# A helical minibinder on a Trichococcus DUF2507 protein

The surface covered on this target, a DUF2507 domain-containing protein from Trichococcus, is mostly helical and largely hydrophobic, with polar and charged side chains among the nonpolar ones. A 65-residue minibinder lays two helices across it.

Target sequence: MNPENENAHIIDNEHFSYLLIRDYLLGNILGEHTDEILYWAGKDLARQFPLKDKQDVYEAMIYCGFGELELLKKDEKTQQYRLSSDLITVRLQNEMASFQLEAGFLAEQIQLTTGIPCEAKSEIIIGKNKKKDVIITIFTE

Starting binder: SKEMRLKVLNFWESFLNKVKRMLEGKLSDVKKNGSGEEAEKAIKKDEQYIKLVDVAIEMIKEQKQ

The predicted pose of the binder on its target:
Amino acid sequence: MNPENENAHIIDNEHFSYLLIRDYLLGNILGEHTDEILYWAGKDLARQFPLKDKQDVYEAMIYCGFGELELLKKDEKTQQYRLSSDLITVRLQNEMASFQLEAGFLAEQIQLTTGIPCEAKSEIIIGKNKKKDVIITIFTE
Amino acid sequence: SKEMRLKVLNFWESFLNKVKRMLEGKLSDVKKNGSGEEAEKAIKKDEQYIKLVDVAIEMIKEQKQ
């Protein structure tokens, strides 16, 4: 087996286990409570990663396998982010995909790094070209 | 970093074990309180999910190596 096949195999295995957990097991097992439970689990995960600033939060999103954040808009009470990755592109082909884990993680990290209480909501938005995007909106008081 | 990756994997293992314990509780309740075709279907479904959760836990443990 050549090195390219071994690397693709390694990536596929990590992607397979993540897809199995996120897009099959949790939704089917947790049912109607999935988004609420994932949101709280994301906050719990965030509390295990003491981070100092927003740049560290962006890096942590990548290392957790959640994806890359892009700030789209920031107002006094709200922040809106696009979340993207090659894995998210695959996951968005599944209508059942949820991103509330990432929303909870981001909300808690923002609260921990800024001291400002906030909550988050994730949405899948269909753009003009029929491309799906994951949007996380942060609401502060 | 490798430390952050390990923490994420430990999080998933811990979370999946909590899901497994919840399933075991549901299975026990159905076995004690249920009867008929609906109970048998729920038992079989929960047993299948427990097996798959165990597979996912083992895959996480392998990634920690």

Binder helix 1 runs from target F49 and Y63, past A41 and L45, to I29. Helix 2 returns from target N28 and I29, past L25 and I21, to S17. All structures and changes in binding described here are computed, not measured. Mutations are always in the binder, and each mutant is built on and compared with the running best, initially the starting binder.

## Around target I29 and I37

F15Y/L23K changes two residues in helix 1: F15, which lies against target L26, I37 and A41, and L23, which touches target I29. Introducing the pair is predicted to lower binding sharply. No reliable pose emerges. A hydroxyl and a charge may each be costly against nonpolar side chains, but their effects cannot be separated here.

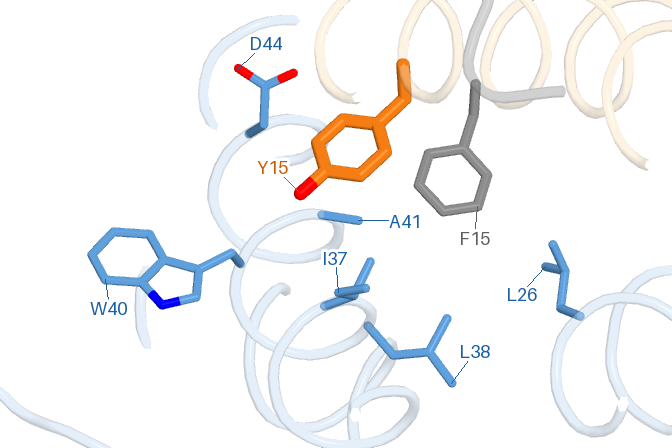
F15Y near target L26, I37 and A41, with the old side chain gray, the new one orange and target residues blue, as in all the close-ups. Throughout, dashed lines are the polar contacts of just the one model drawn; a bond that most other predictions lack is treated as absent in the text.

F15A alters only the phenylalanine facing target L26, I37 and A41. Following this mutation, the binder is expected to bind much more weakly. Its placement is uncertain, and a methyl group probably leaves empty much of the space the ring filled.

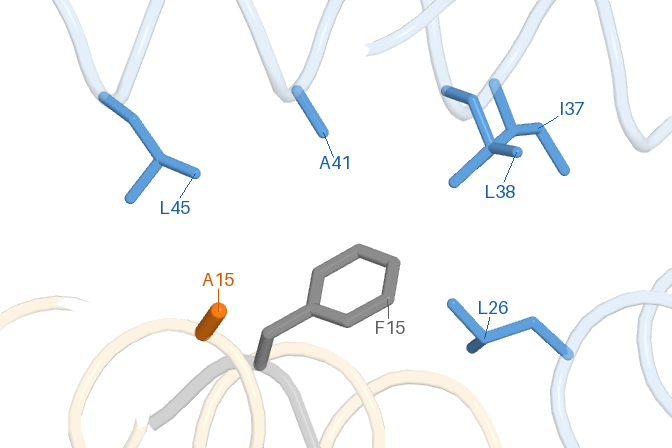
F15A with target L26, I37 and A41.

Y49L replaces the helix 2 tyrosine resting on target N28 and I29. This mutant is modelled to associate less readily than the running best. It has no dependable pose. Leucine is hydrophobic but may be a poor substitute for a flat ring here.

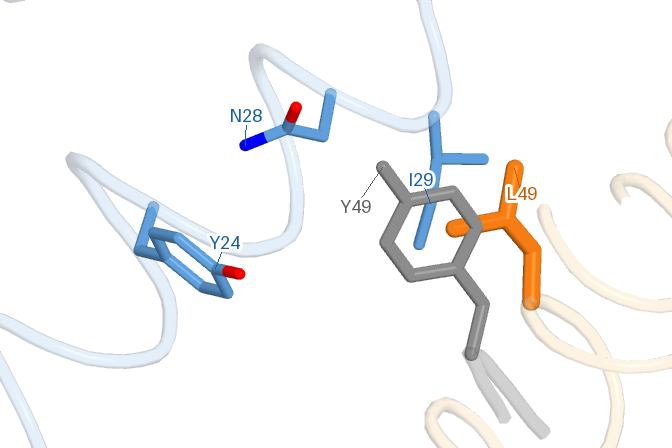
Y49L with target Y24, N28 and I29.

K26R/Y49F changes that same tyrosine along with K26, a helix 1 residue that only grazes target I29. Once both are introduced, the binder becomes tighter in the prediction. Binder R26 hydrogen-bonds to the backbone of target I29, and binder F49 keeps the contacts with N28 and I29. Elsewhere, binder M4 loses target A60 and binder M22 loosens from target L30. The added bond is a plausible benefit, though this mutant cannot apportion credit. Both mutations enter the running best.

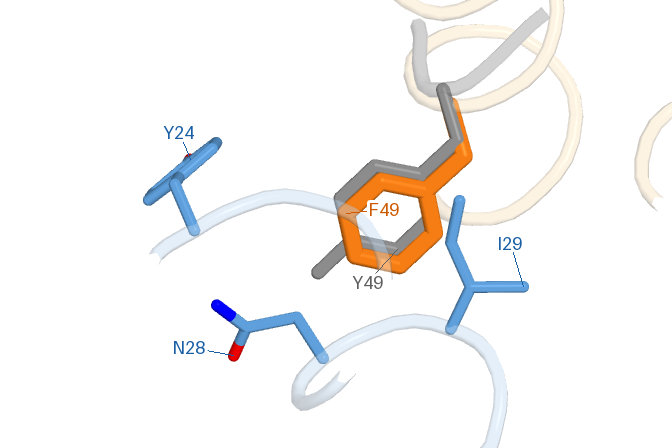
Y49F with target Y24, N28 and I29.

## The face spanning target F49, L45 and I21

F11L replaces the helix 1 ring that sits against target A41 and L45. Introducing it is predicted to reduce binding greatly. The mutant cannot be placed with confidence, suggesting that this site needs more than a medium-sized nonpolar side chain.

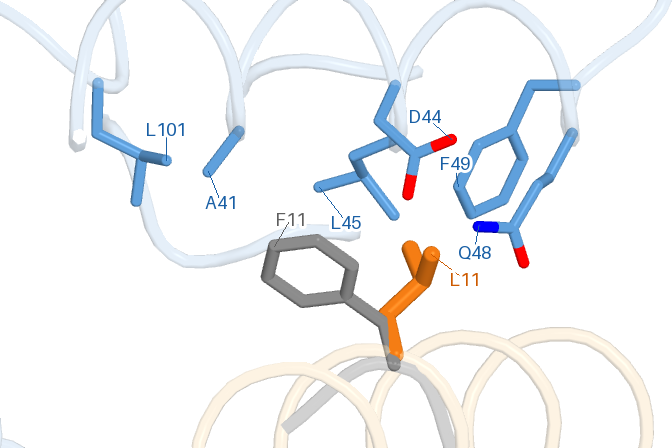
F11L laid onto the earlier design's pose, with target A41, D44 and L45.

K7E/V8A changes neighbours in helix 1. Both touch target F49, and V8 also reaches target C64. Following these mutations, the binder is expected to bind far more weakly. No trustworthy pose results. The charge reversal, the loss of valine's packing or both could be responsible.

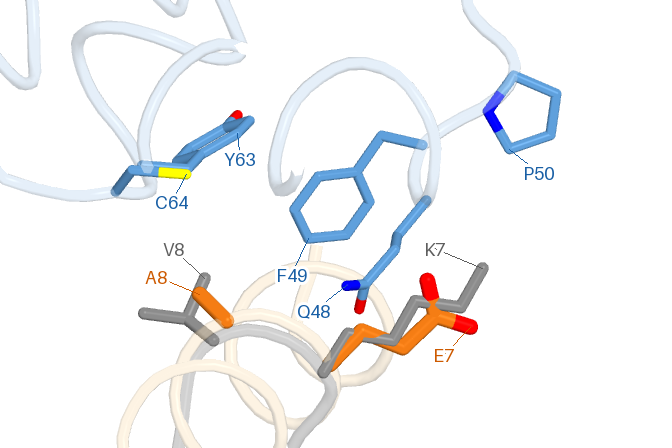
K7E/V8A with target F49, Y63 and C64.

A56G removes the helix 2 methyl group that meets target I21. The mutant is modelled to associate much less readily than the running best. Its position on the target is unresolved. Glycine both removes packing and makes a helix more flexible, so even this small change could carry two costs.

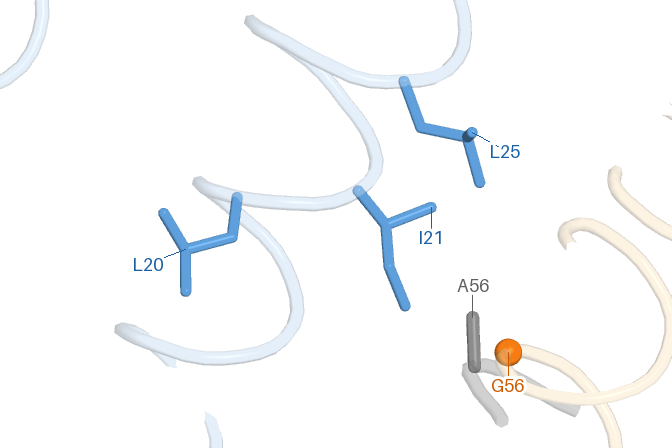
A56G with target L20, I21 and L25.

M22S/M59K replaces a methionine in each helix. M22 brushes target I29 and L30, while M59 lies on target F16 and S17. With both mutations, the binder becomes a much weaker one by prediction. It lacks a convincing pose. Each change makes a nonpolar position polar, and either might disrupt packing.

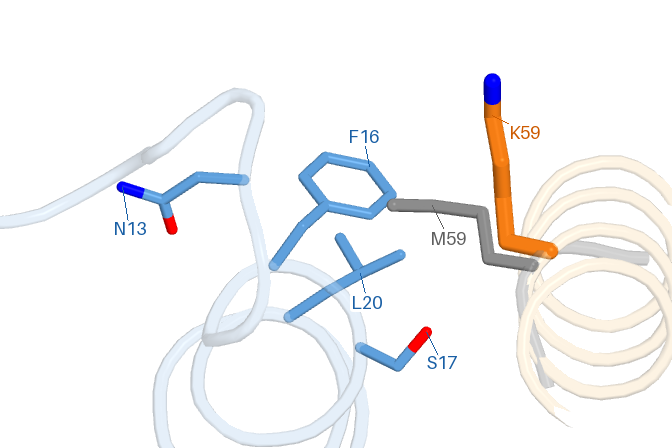
M59K with target N13, F16 and S17.

V53G changes a helix 2 valine with only marginal contact to target L25 and I29. Introducing it is predicted to lower binding steeply. No reliable pose is found. Such light contact hardly explains the result, so valine may instead support the binder's own fold, which glycine could loosen.

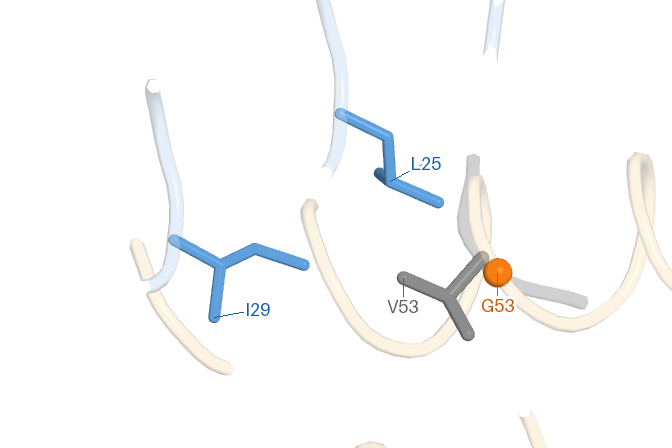
V53G with target L25 and I29.

## Along helix 1

M4N changes the methionine near the start of helix 1 that touches target F49 and Y63. Following this mutation, the binder is expected to bind more strongly. N4 touches the same two aromatic residues, so the contacts do not explain the gain. M4N is carried forward alongside K26R/Y49F.

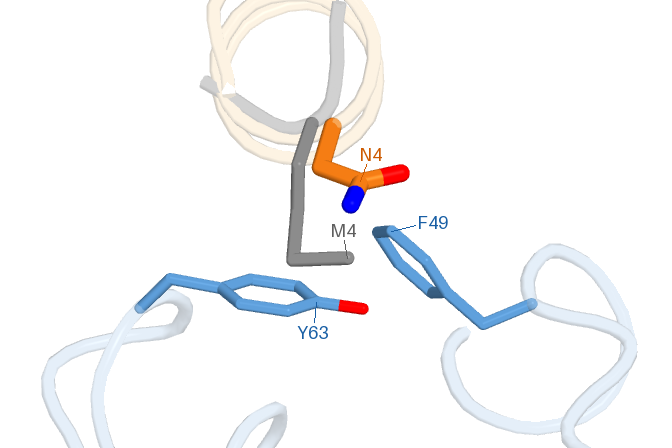
M4N with target F49 and Y63.

F11G removes the side chain facing target A41 and L45. This mutant is modelled to associate far less readily than the running best. As with leucine, its pose is uncertain, consistent with a need for bulk here. Glycine may also destabilize the helix.

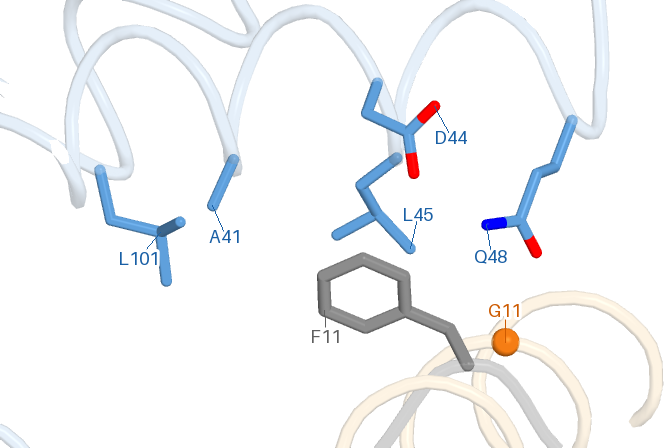
F11G with target A41, L45 and L101.

F11P/V19A changes that phenylalanine together with V19, which contacts target I29 further along helix 1. Once the pair is introduced, the binder is predicted to be much weaker. It has no dependable placement. Proline removes the ring and interrupts helical hydrogen bonding, which could suffice, but the separate effect of V19A is unknown.

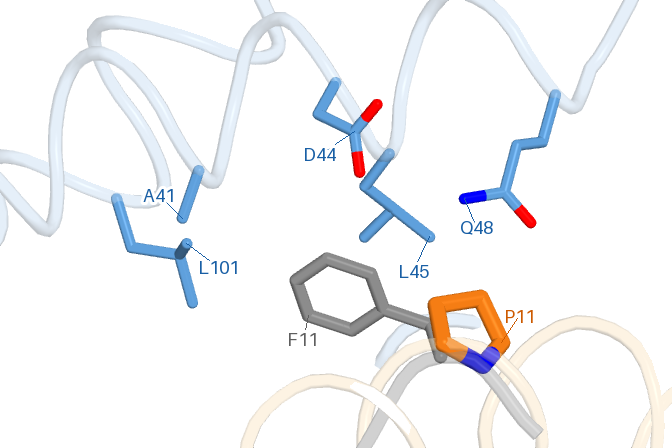
F11P laid onto the earlier design's pose, with target A41, L45 and Q48.

R26K restores lysine in place of the arginine that hydrogen-bonds to the backbone of target I29. Introducing it is predicted to lower binding greatly. K26 makes no persistent target contact. Since both residues are positive, arginine's reach and hydrogen-bonding geometry probably matter more than charge. This isolates a benefit of R26 in the running best, while the effect of Y49F alone stays unknown.

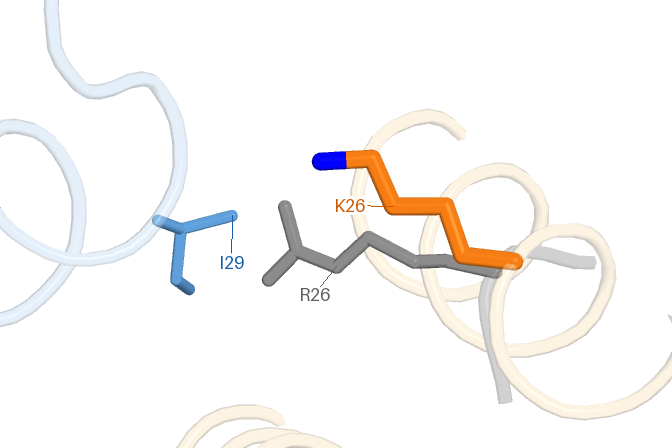
R26K with target I29.

W12L replaces the helix 1 tryptophan lying among target Y18, I21, R22 and L101. Following this mutation, the binder is expected to bind much more weakly. The modelling settles on no clear pose. Leucine probably cannot span the surface covered by the broad indole ring.

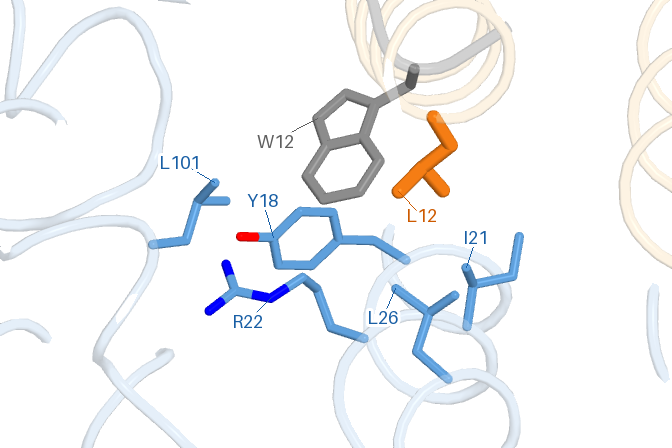
W12L with target Y18, I21, R22 and L101.

## The patches at target L25 and L45, and their edges

L52I exchanges the helix 2 leucine against target L25 for its isomer. The mutant is modelled to associate far less readily than the running best. I52 still touches target L25, but binder A56 loses target I21, and binder Q63 loses its contact with target E14 and its hydrogen bond to S17. Isoleucine branches next to the backbone, which may shift helix 2 and spoil contacts several turns away.

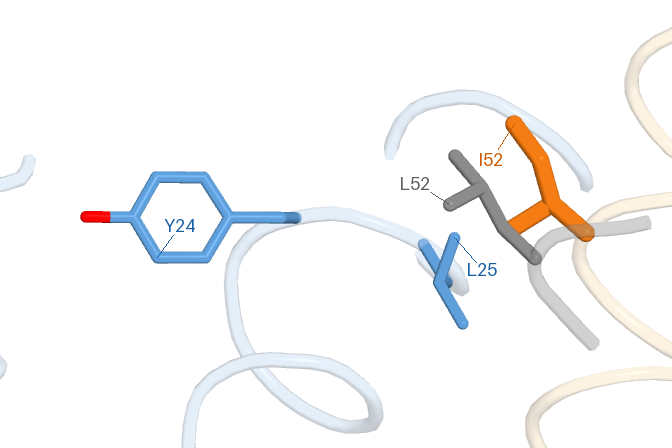
L52I with target Y24 and L25.

F11W substitutes tryptophan for the phenylalanine on target A41 and L45. Once it is introduced, the binder becomes much tighter in the prediction. W11 retains both contacts and hydrogen-bonds to target D44, while binder W12 regains a contact with target L26. Indole appears to supply the bulk that leucine, glycine and proline lack, plus an NH donor suited to aspartate. F11W joins the running best.

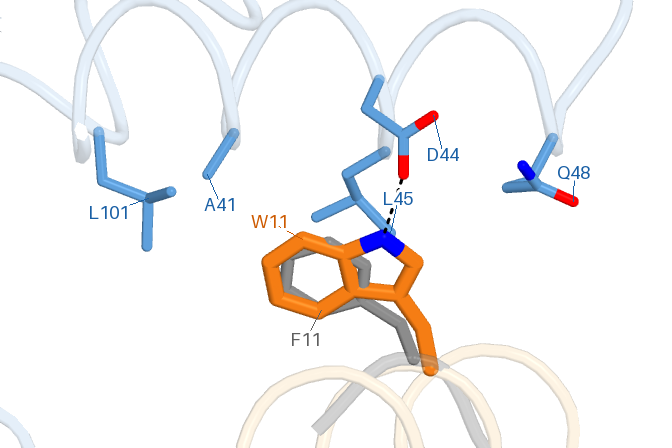
F11W with target A41, D44 and L45.

K7G removes the helix 1 lysine side chain resting on target F49. Introducing it is predicted to leave binding essentially intact. G7 scarcely reaches target F49 and binder N4 loses that contact, while binder V8 gains target Y63. The lysine seems dispensable, pointing to V8A or the added negative charge as the problem in K7E/V8A. The running best keeps K7.

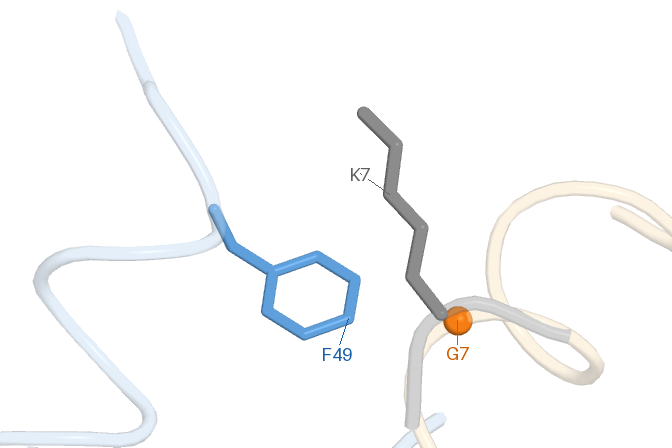
K7G with target F49.

L52E puts a charged residue in place of the leucine on target L25. Following this mutation, the binder is expected to bind about as strongly as before. E52 keeps that contact and also lies against target Y24, hydrogen-bonding to it, while binder W11 picks up target Q48. Like leucine and unlike isoleucine, glutamate has no branch next to the backbone, so shape may matter more than polarity here. The running best keeps L52.

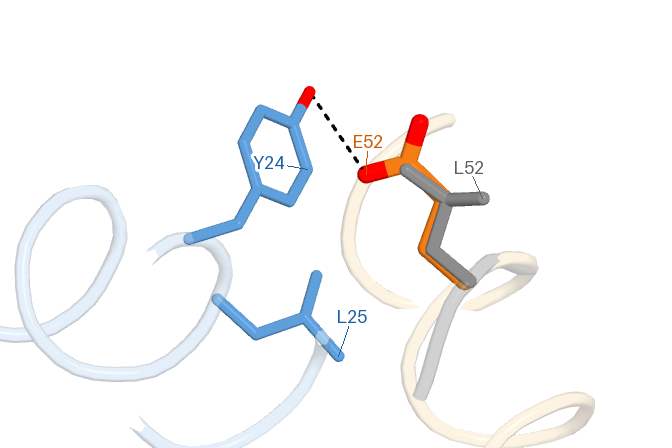
L52E with target Y24 and L25.

F49E replaces the binder's helix 2 ring against target N28 and I29. This mutant is modelled to associate much less readily than the running best. E49 still touches target I29 but loses N28. Together with the leucine result, this suggests a preference for an aromatic face, and the running best keeps its phenylalanine.

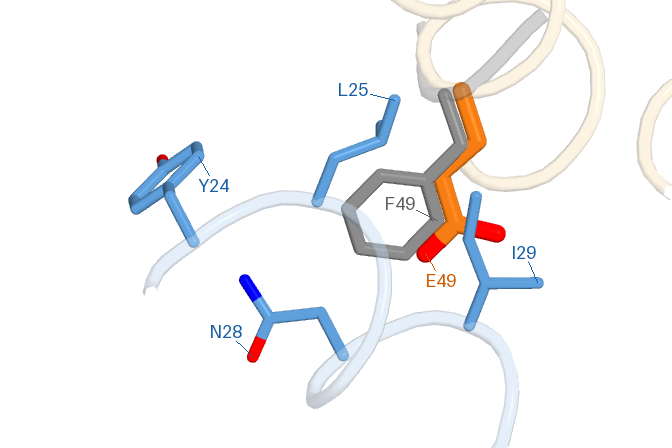
F49E with target Y24, N28 and I29.

## What this target wants from a binder

The best design overall is M4N/F11W/K26R/Y49F. It is predicted to bind far more strongly than the starting binder, with a confidently modelled interface.

Final binder: SKENRLKVLNWWESFLNKVKRMLEGRLSDVKKNGSGEEAEKAIKKDEQFIKLVDVAIEMIKEQKQ

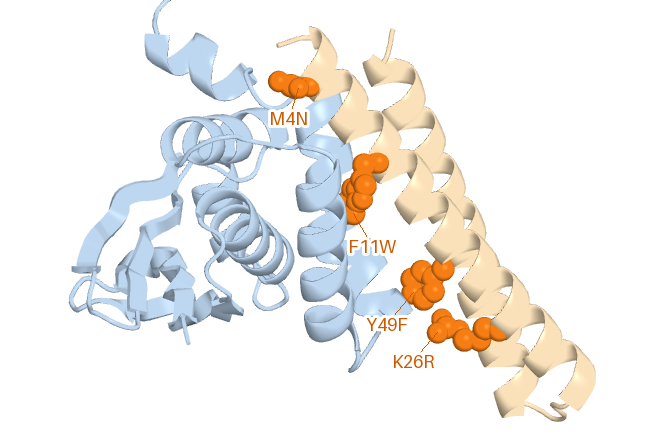
The whole final complex, with the target pale blue, the binder pale orange and side chains that differ from the start as orange spheres.

The predictions favor three large aromatic residues on helix 1. Binder W11 covers target A41 and L45 and hydrogen-bonds to D44, binder W12 spans target Y18, I21, R22, L26 and L101, and binder F15 meets target L26, I37 and A41. Near target I29, they favor arginine at binder position 26 to reach the backbone and an aromatic ring at position 49.

On helix 2, the predictions favor keeping V53 and A56, with leucine or glutamate at position 52. Near the start of helix 1, they prefer asparagine to methionine at position 4 and tolerate glycine at 7. Binder V8, V19, M22, L23 and M59 were changed only in pairs, so retaining their nonpolar side chains is a cautious choice, not an established requirement.

The changes the predictions disfavor are smaller side chains at binder positions 11, 12 and 15, lysine at 26, leucine or glutamate at 49, isoleucine at 52, and glycine at 53 or 56.